The target is TsaB, the tRNA (adenosine(37)-N6)-threonylcarbamoyltransferase complex dimerization subunit type 1, from Bacillota.

Target sequence: MKILAVDSSAVAASAALTQDGKILGEFYSNTGLTHSQTLMPMIAGLLHSTRTPLAGVDLFAVSAGPGSFTGIRIGVASVKGLAMPGGRPCIGVSTLEAIAWNLAHLDGTVCAVMDARCHQVYNAVFRAAGGGLKRLCPDRAISIADLAEECKSYAGPLFLVGDGARLCYNSAGFQKLRPSLPPEILLYQRASGVAKAAEAAYTPGYTAGAAELMPVYLRPAQAQRALKNKKTEGKEYDCFRRRPRRIQTEGSHQKISGSQPSGVQGFRDV

Starting nanobody, numbered sequentially along the chain: DVQLQASGGGSVQAGGSLRLSCVASQNLLSFFGLGWYRQVPGSQRERVALIVIDLINYAGSVEGRFTISRDNAKNSIYLQMNNLKPEDSAVYYCRAQTIDSYWGQGTQVTVSS

In silico complex, binder last:
Amino acid sequence: MKILAVDSSAVAASAALTQDGKILGEFYSNTGLTHSQTLMPMIAGLLHSTRTPLAGVDLFAVSAGPGSFTGIRIGVASVKGLAMPGGRPCIGVSTLEAIAWNLAHLDGTVCAVMDARCHQVYNAVFRAAGGGLKRLCPDRAISIADLAEECKSYAGPLFLVGDGARLCYNSAGFQKLRPSLPPEILLYQRASGVAKAAEAAYTPGYTAGAAELMPVYLRPAQAQRALKNKKTEGKEYDCFRRRPRRIQTEGSHQKISGSQPSGVQGFRDV
Amino acid sequence: DVQLQASGGGSVQAGGSLRLSCVASQNLLSFFGLGWYRQVPGSQRERVALIVIDLINYAGSVEGRFTISRDNAKNSIYLQMNNLKPEDSAVYYCRAQTIDSYWGQGTQVTVSS
């Protein structure tokens, strides 16, 4: 089964073609150009260099979230466009699960984290063993302090991965847990991890068509915290620094800030 | 902004041919989909032809009669329409797709019996 996988969930863009778990080709670009400028040429070049026609792709996979709001939508739109002419199956996968596959060769608890600003991360936790990965919780937005407290209950060793990993590693709560960081080349999501997550999740007859593929947002976890502390949104001015991108004026989950290149804002028009 | 300039419409008798052109203001390689759509007043806009990388798709009603193509050097998309029928009469729109859709202004095709 040939899987074409796409990740544009953060500042980098990546595409991979896999067949029965073998990476036939992978492209990773972190140039600061907009994803619209890089993603389609990247995919076309990947198919050309692997001698694979678009009609020869059996499954299209994408990071459906969490991540950059605009970046996730670009990736989803790309996969929808690629799959539509043949009515091909599509699958959206968790970005956090895709990152966690980088460490599936280890034995331990993999804590996948993406920086969500304001001392929060997008997180999911997995148990890695024997080249497999078992999810221990759903994707959520959570404070670094609360996550560190929860991680006391997971069996060791503890590994951090993702663009929030260094932030968590350096926090007081996580320092007490003595977590490990992977090397740089394993630290971030890539399209090959998306393909692995898609392969693991694929069930014949349980796939969305191009029309049904949608981004997944972490509103339930963020909304639950906002309801517990109904004044919080008005007090988070730092989290609203890029406010024009947010439909509402409050909440930290809807904004991607701090590390974003200017190219994300120009994705629609080059 | 992406701008699309459509042209080549007109009136022909049944069995005739027309070639539609659409010039984009940007490099065609940056788009996920390039295509032609048509709309008859009072109806929904329908897809006629689509290019995605090396894959071309046609509506069943036009397959074998219409040919979509592109010229990346000229940033242009074409629709060659042969053996036209009265039911092909519509406003034809080119489309270039990213996260958003960009539409040409439309060009009228009228096929008389």

All structures and binding outcomes here are computed predictions, and none has been checked by experiment.

## Variant 1

Problem: In the binder, L29 grazes target M40 and P41, V52 rests on target L54, L82 and P85, and D100 has no lasting contact. What do L29S, V52A and D100N, one in each CDR loop, do together?

Solution: Predicted affinity rises, making this the running best. The binder repositions: A52 keeps L82 and P85, S29 still grazes M40 and P41, N100 brushes target R73, and binder Q97 gains a hydrogen bond to the target's A77 backbone. The smaller alanine may permit this seating, but no mutation is isolated.

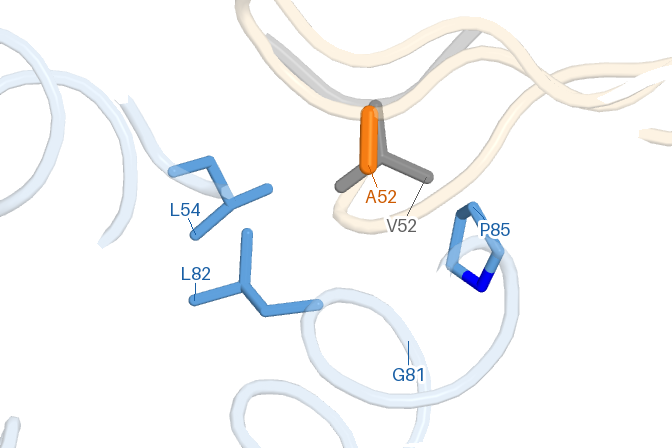
V52A beside target L54, L82 and P85, with the old side chain gray, the new one orange and target residues blue. Dashes in these pictures mark polar contacts in a single prediction; the discussion ignores those that don't recur across predictions.

## Variant 2

Problem: Binder S29 skims target M40 and P41, while I53 in CDR2 lies against target M40, A44 and L82. How do S29D and I53V fare?

Solution: The variant is predicted to bind far worse, with no reliable placement on the target. Valine may underfill a hydrophobic patch, or the new charge may be unwelcome nearby.

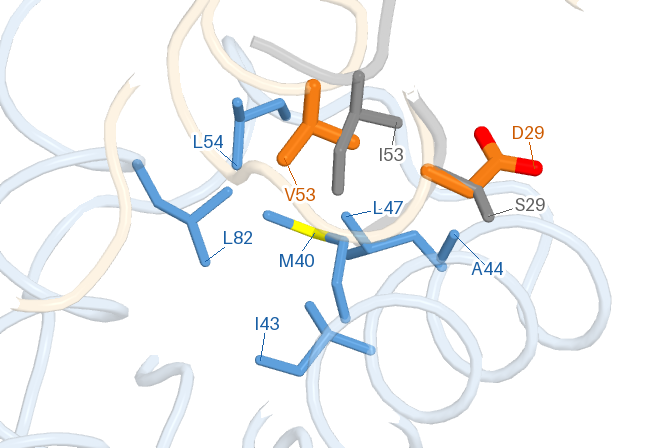
I53V and S29D overlaid on the earlier pose, with target M40, A44 and L82.

## Variant 3

Problem: In CDR2, A52 touches target L82 and P85, and D54 meets target P53 and hydrogen-bonds to the target's L54 backbone. What follows from A52G with D54R?

Solution: Predicted affinity falls sharply, and the binding geometry becomes uncertain. Glycine may loosen the loop, while long, positive arginine probably cannot reproduce aspartate's hydrogen bond.

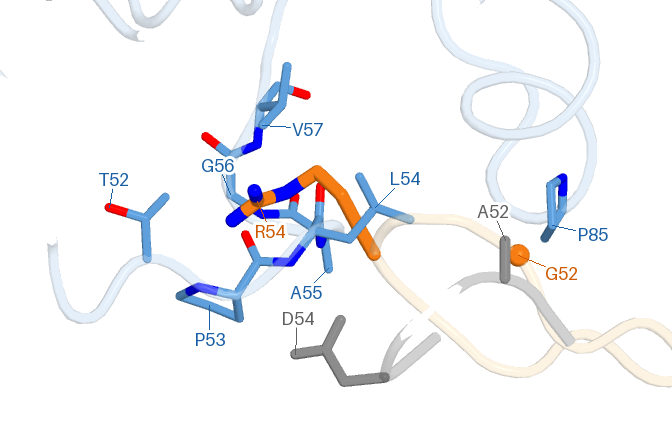
D54R and A52G overlaid on the earlier pose, with target P53, L54 and P85.

## Variant 4

Problem: Binder I53 contacts target M40, A44 and L82. Does I53L, which only moves a side-chain branch, matter?

Solution: It is expected to help and joins the running best. As the binder shifts, L53 keeps M40 and L82 but leaves A44, and binder L55 reaches target A55. Since the size is unchanged, leucine's shape probably suits this patch better.

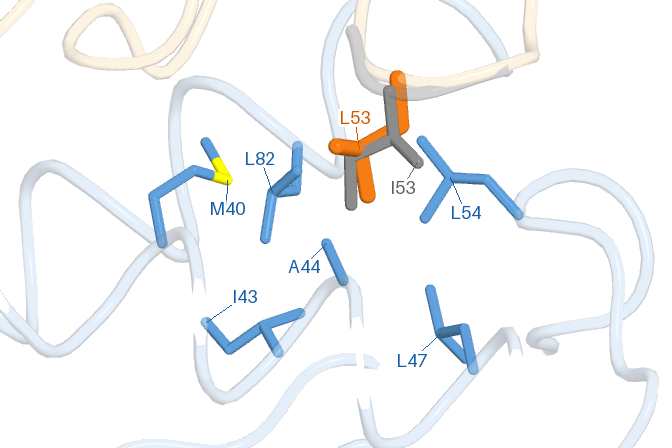
I53L among target M40, A44 and L82.

## Variant 5

Problem: L55 in CDR2 lies against target L54, A55 and P85. What does L55V do?

Solution: This mutation alone is expected to hurt greatly, leaving no dependable pose. Valine is shorter and branches nearer the backbone, so it may fail to span these nonpolar partners.

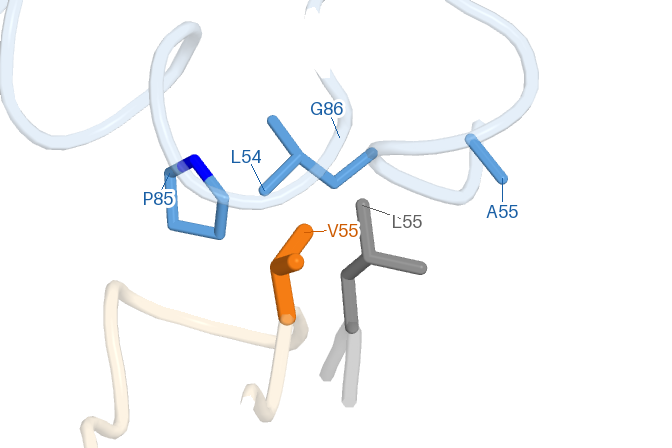
L55V beside target L54, A55 and P85.

## Variant 6

Problem: Binder S30 has no stable partner, L53 touches target M40 and L82, and I99 in CDR3 leans on target R73 and I74. What happens with S30G, L53I and I99E?

Solution: Predicted binding is far worse, and no clear complex emerges. Undoing the favorable leucine plausibly contributes, but the effects of a flexible glycine and a charged glutamate cannot be separated from it.

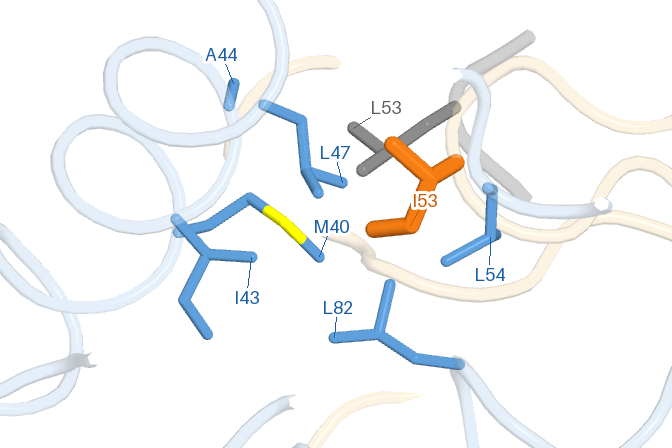
L53I overlaid on the earlier pose, with target M40, A44 and L82.

## Variant 7

Problem: In CDR2, L50 covers target M84 and P85, and L53 meets target M40 and L82. How does L50F with L53I compare?

Solution: Predicted affinity falls steeply. In an altered pose, F50 keeps only P85, although I53 adds target A44 and binder F32 adds target G81. Binder A52 loses L82 and P85, and Q97 loses its hydrogen bond. The bulky ring may displace the loop, compounding the return to isoleucine.

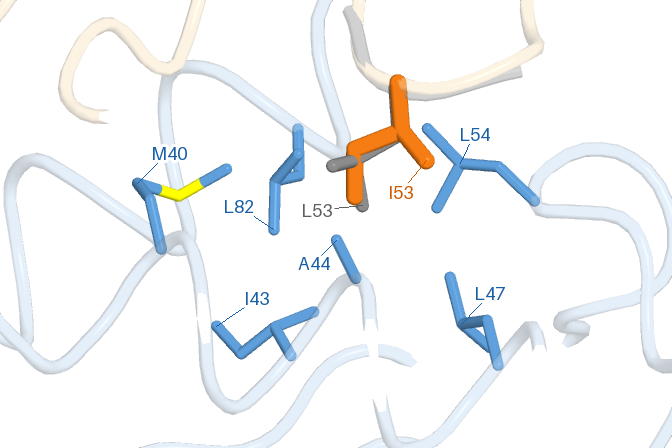
L53I near target M40, A44 and L82, with the old binder overlaid on the new pose.

## Variant 8

Problem: F32 in CDR1 sits on target M40, A77 and S78, and binder L55 on target L54, A55 and P85. What comes of F32S with L55F?

Solution: The pair is expected to hurt badly, and the binder cannot be placed with confidence. Serine probably strips away useful aromatic packing, while phenylalanine may crowd position 55.

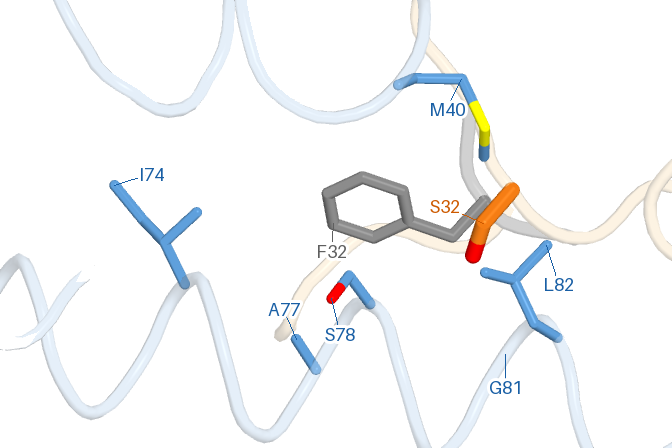
F32S overlaid on the earlier pose, with target M40, A77 and S78.

## Variant 9

Problem: Binder F32 contacts target M40, A77 and S78, while binder N57 and Q97 hydrogen-bond to the target backbone at P85 and A77, respectively. What do F32L, N57T and Q97V do?

Solution: The variant is predicted to bind much worse and has no trustworthy pose. Removing the ring and both amides may sacrifice packing and hydrogen bonding at once.

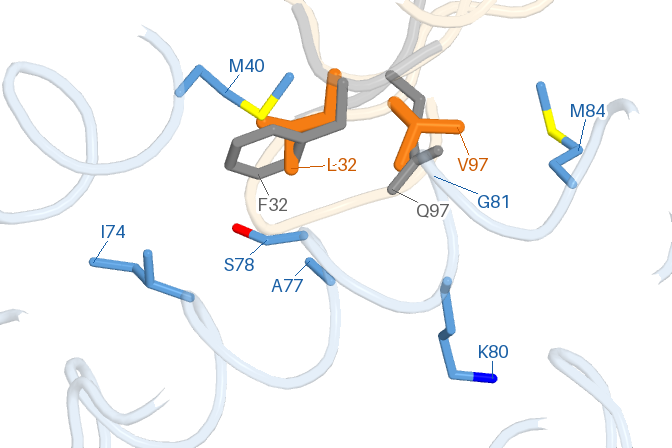
F32L and Q97V with target M40, A77, S78 and K80.

## Variant 10

Problem: In CDR1, S29 and F31 only brush target M40, while N57 in CDR2 rests on target P85 and bonds to its backbone. How do S29K, F31T and N57I fare?

Solution: Predicted affinity falls. K29 and T31 remain peripheral, and I57 touches P85 without the hydrogen bond. Binder F32 gains target G81, but binder L50, A52 and L55 lose target M84, L82 and A55, respectively. Losing a polar anchor may unsettle CDR2.

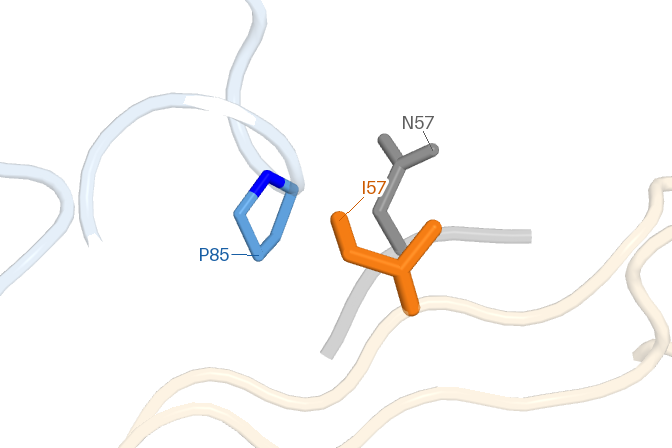
N57I beside target P85.

## Variant 11

Problem: Binder L50 contacts target M84 and P85, and L53 contacts target M40 and L82. What if L50S shrinks one while L53F enlarges the other?

Solution: Binding is predicted to be far weaker, with no convincing arrangement of the two proteins. Serine may leave nonpolar surface uncovered, and phenylalanine may overfill leucine's space.

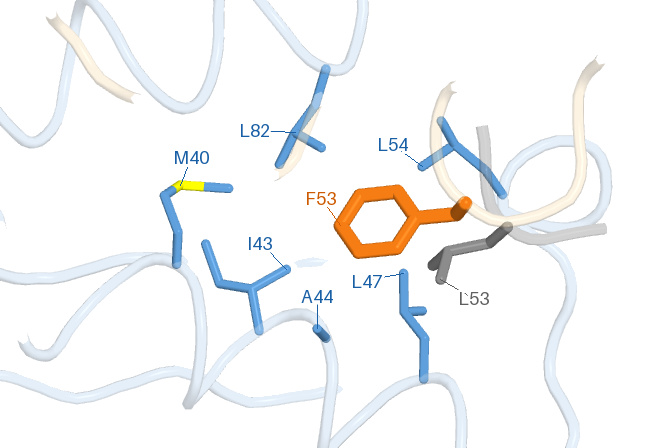
L53F among target M40, A44 and L82.

## Variant 12

Problem: Binder L50 lies on target M84 and P85, N57 bonds to the P85 backbone, and R95 in CDR3 grazes M84. What is the effect of L50V, N57S and R95G?

Solution: Together they are expected to hurt. V50 keeps both partners, S57 touches P85 without bonding, and G95 has no lasting contact. Binder Y37 gains M84, while Q97 trades its hydrogen bond for contact with target K80 and G81. The lost bonds may outweigh the added packing.

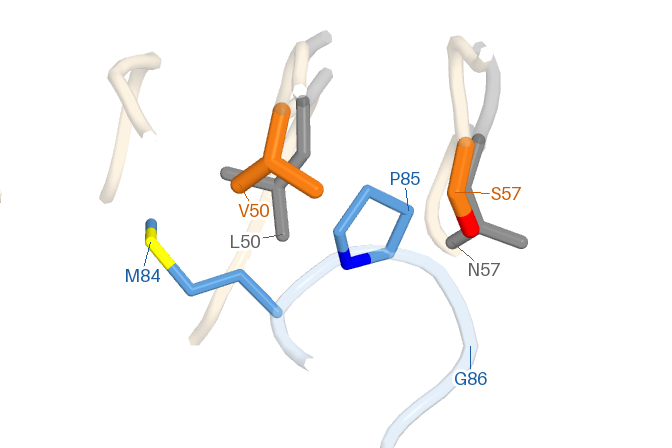
L50V and N57S beside target M84, P85 and G86.

## Variant 13

Problem: L34 in CDR1 has no regular target partner, and binder N57 touches target P85 and bonds to its backbone. What happens with L34M and N57D?

Solution: The variant is predicted to bind better and becomes the running best. M34 brushes target M84, while D57 touches P85 and G86 and hydrogen-bonds to the G86 backbone. Binder F32, R95 and Q97 gain packing against target G81, M84 and K80, respectively, though Q97 loses its hydrogen bond. Aspartate resembles asparagine in shape and may preserve a polar anchor, but methionine could also contribute.

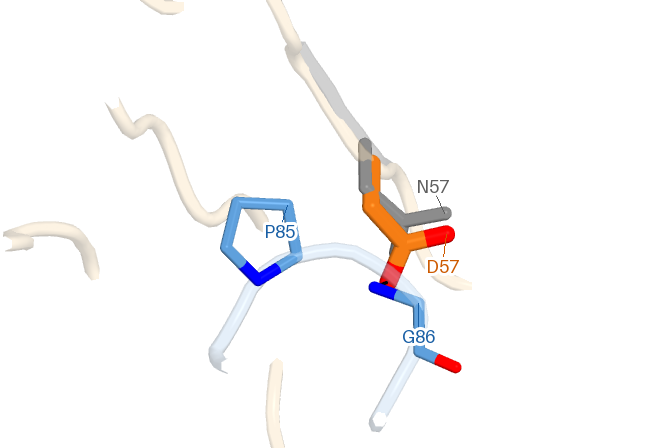
N57D beside target P85 and G86.

## Variant 14

Problem: In CDR3, I99 leans on target R73 and I74, while S101 makes no persistent contact. What do I99E and S101A do?

Solution: Predicted affinity rises, and both mutations are kept. E99 lies along R73 and forms a salt bridge with it, while A101 stays unengaged. The binder resettles: F32 exchanges target G81 for I74, Y37 gains target M84, L50 gains target L82, and A52 leaves L82 and P85. Charge pairing is a likely reason, though it is not isolated. I99E also appears in variant 6, so the accompanying mutations or the different background probably explain that loss.

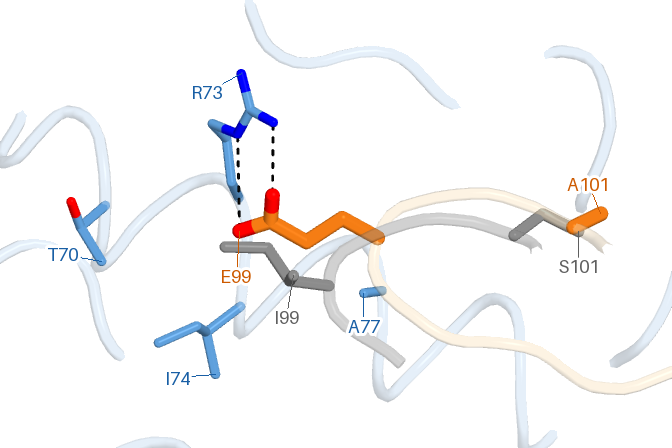
I99E and S101A with target T70, R73, I74 and A77.

## The resulting design

Variant 14 is the overall best and is predicted to bind far better than the start. It carries L29S, L34M, V52A, I53L, N57D, I99E, D100N and S101A.

Final sequence: DVQLQASGGGSVQAGGSLRLSCVASQNLSSFFGMGWYRQVPGSQRERVALIALDLIDYAGSVEGRFTISRDNAKNSIYLQMNNLKPEDSAVYYCRAQTENAYWGQGTQVTVSS

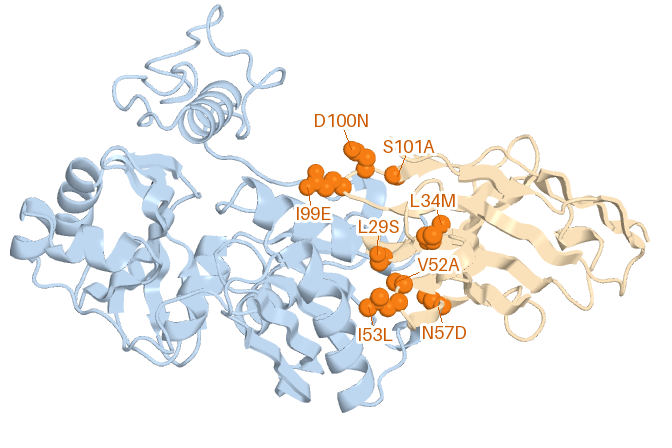
The final complex, with the target pale blue, the binder pale orange and side chains that differ from the start as orange spheres.

## What this target wants

The predictions favor a hydrophobic center against the target's helices. In the final model, aromatic binder F32 covers target M40, I74, A77 and S78. Leucines suit CDR2: L50 meets target L82 and M84, L53 meets target M40 and P41, and L55 meets target A44, L47 and L54. The evidence is clearest at 53 and 55, where single mutations favor leucine over isoleucine and valine, respectively.

Around that center, the predictions favor complementary polar groups. Binder E99 and D57 form salt bridges with target R73 and R88, respectively, and D54 hydrogen-bonds to target H48. Framework Y37 and CDR3 R95 rest on target M84 and P85, with Y37 bonding to the P85 backbone, while binder Q97 lies against target K80 and G81. Binder R47 sits near the like charge of target R88, a possible liability that no variant tests.

The predictions argue against β-branched residues at binder positions 53 and 55. Less certainly, because the mutations come in combinations, they also discourage removing the ring at 32, replacing L50 or D54, putting phenylalanine in place of the CDR2 leucines, and giving up polar bonding at 57.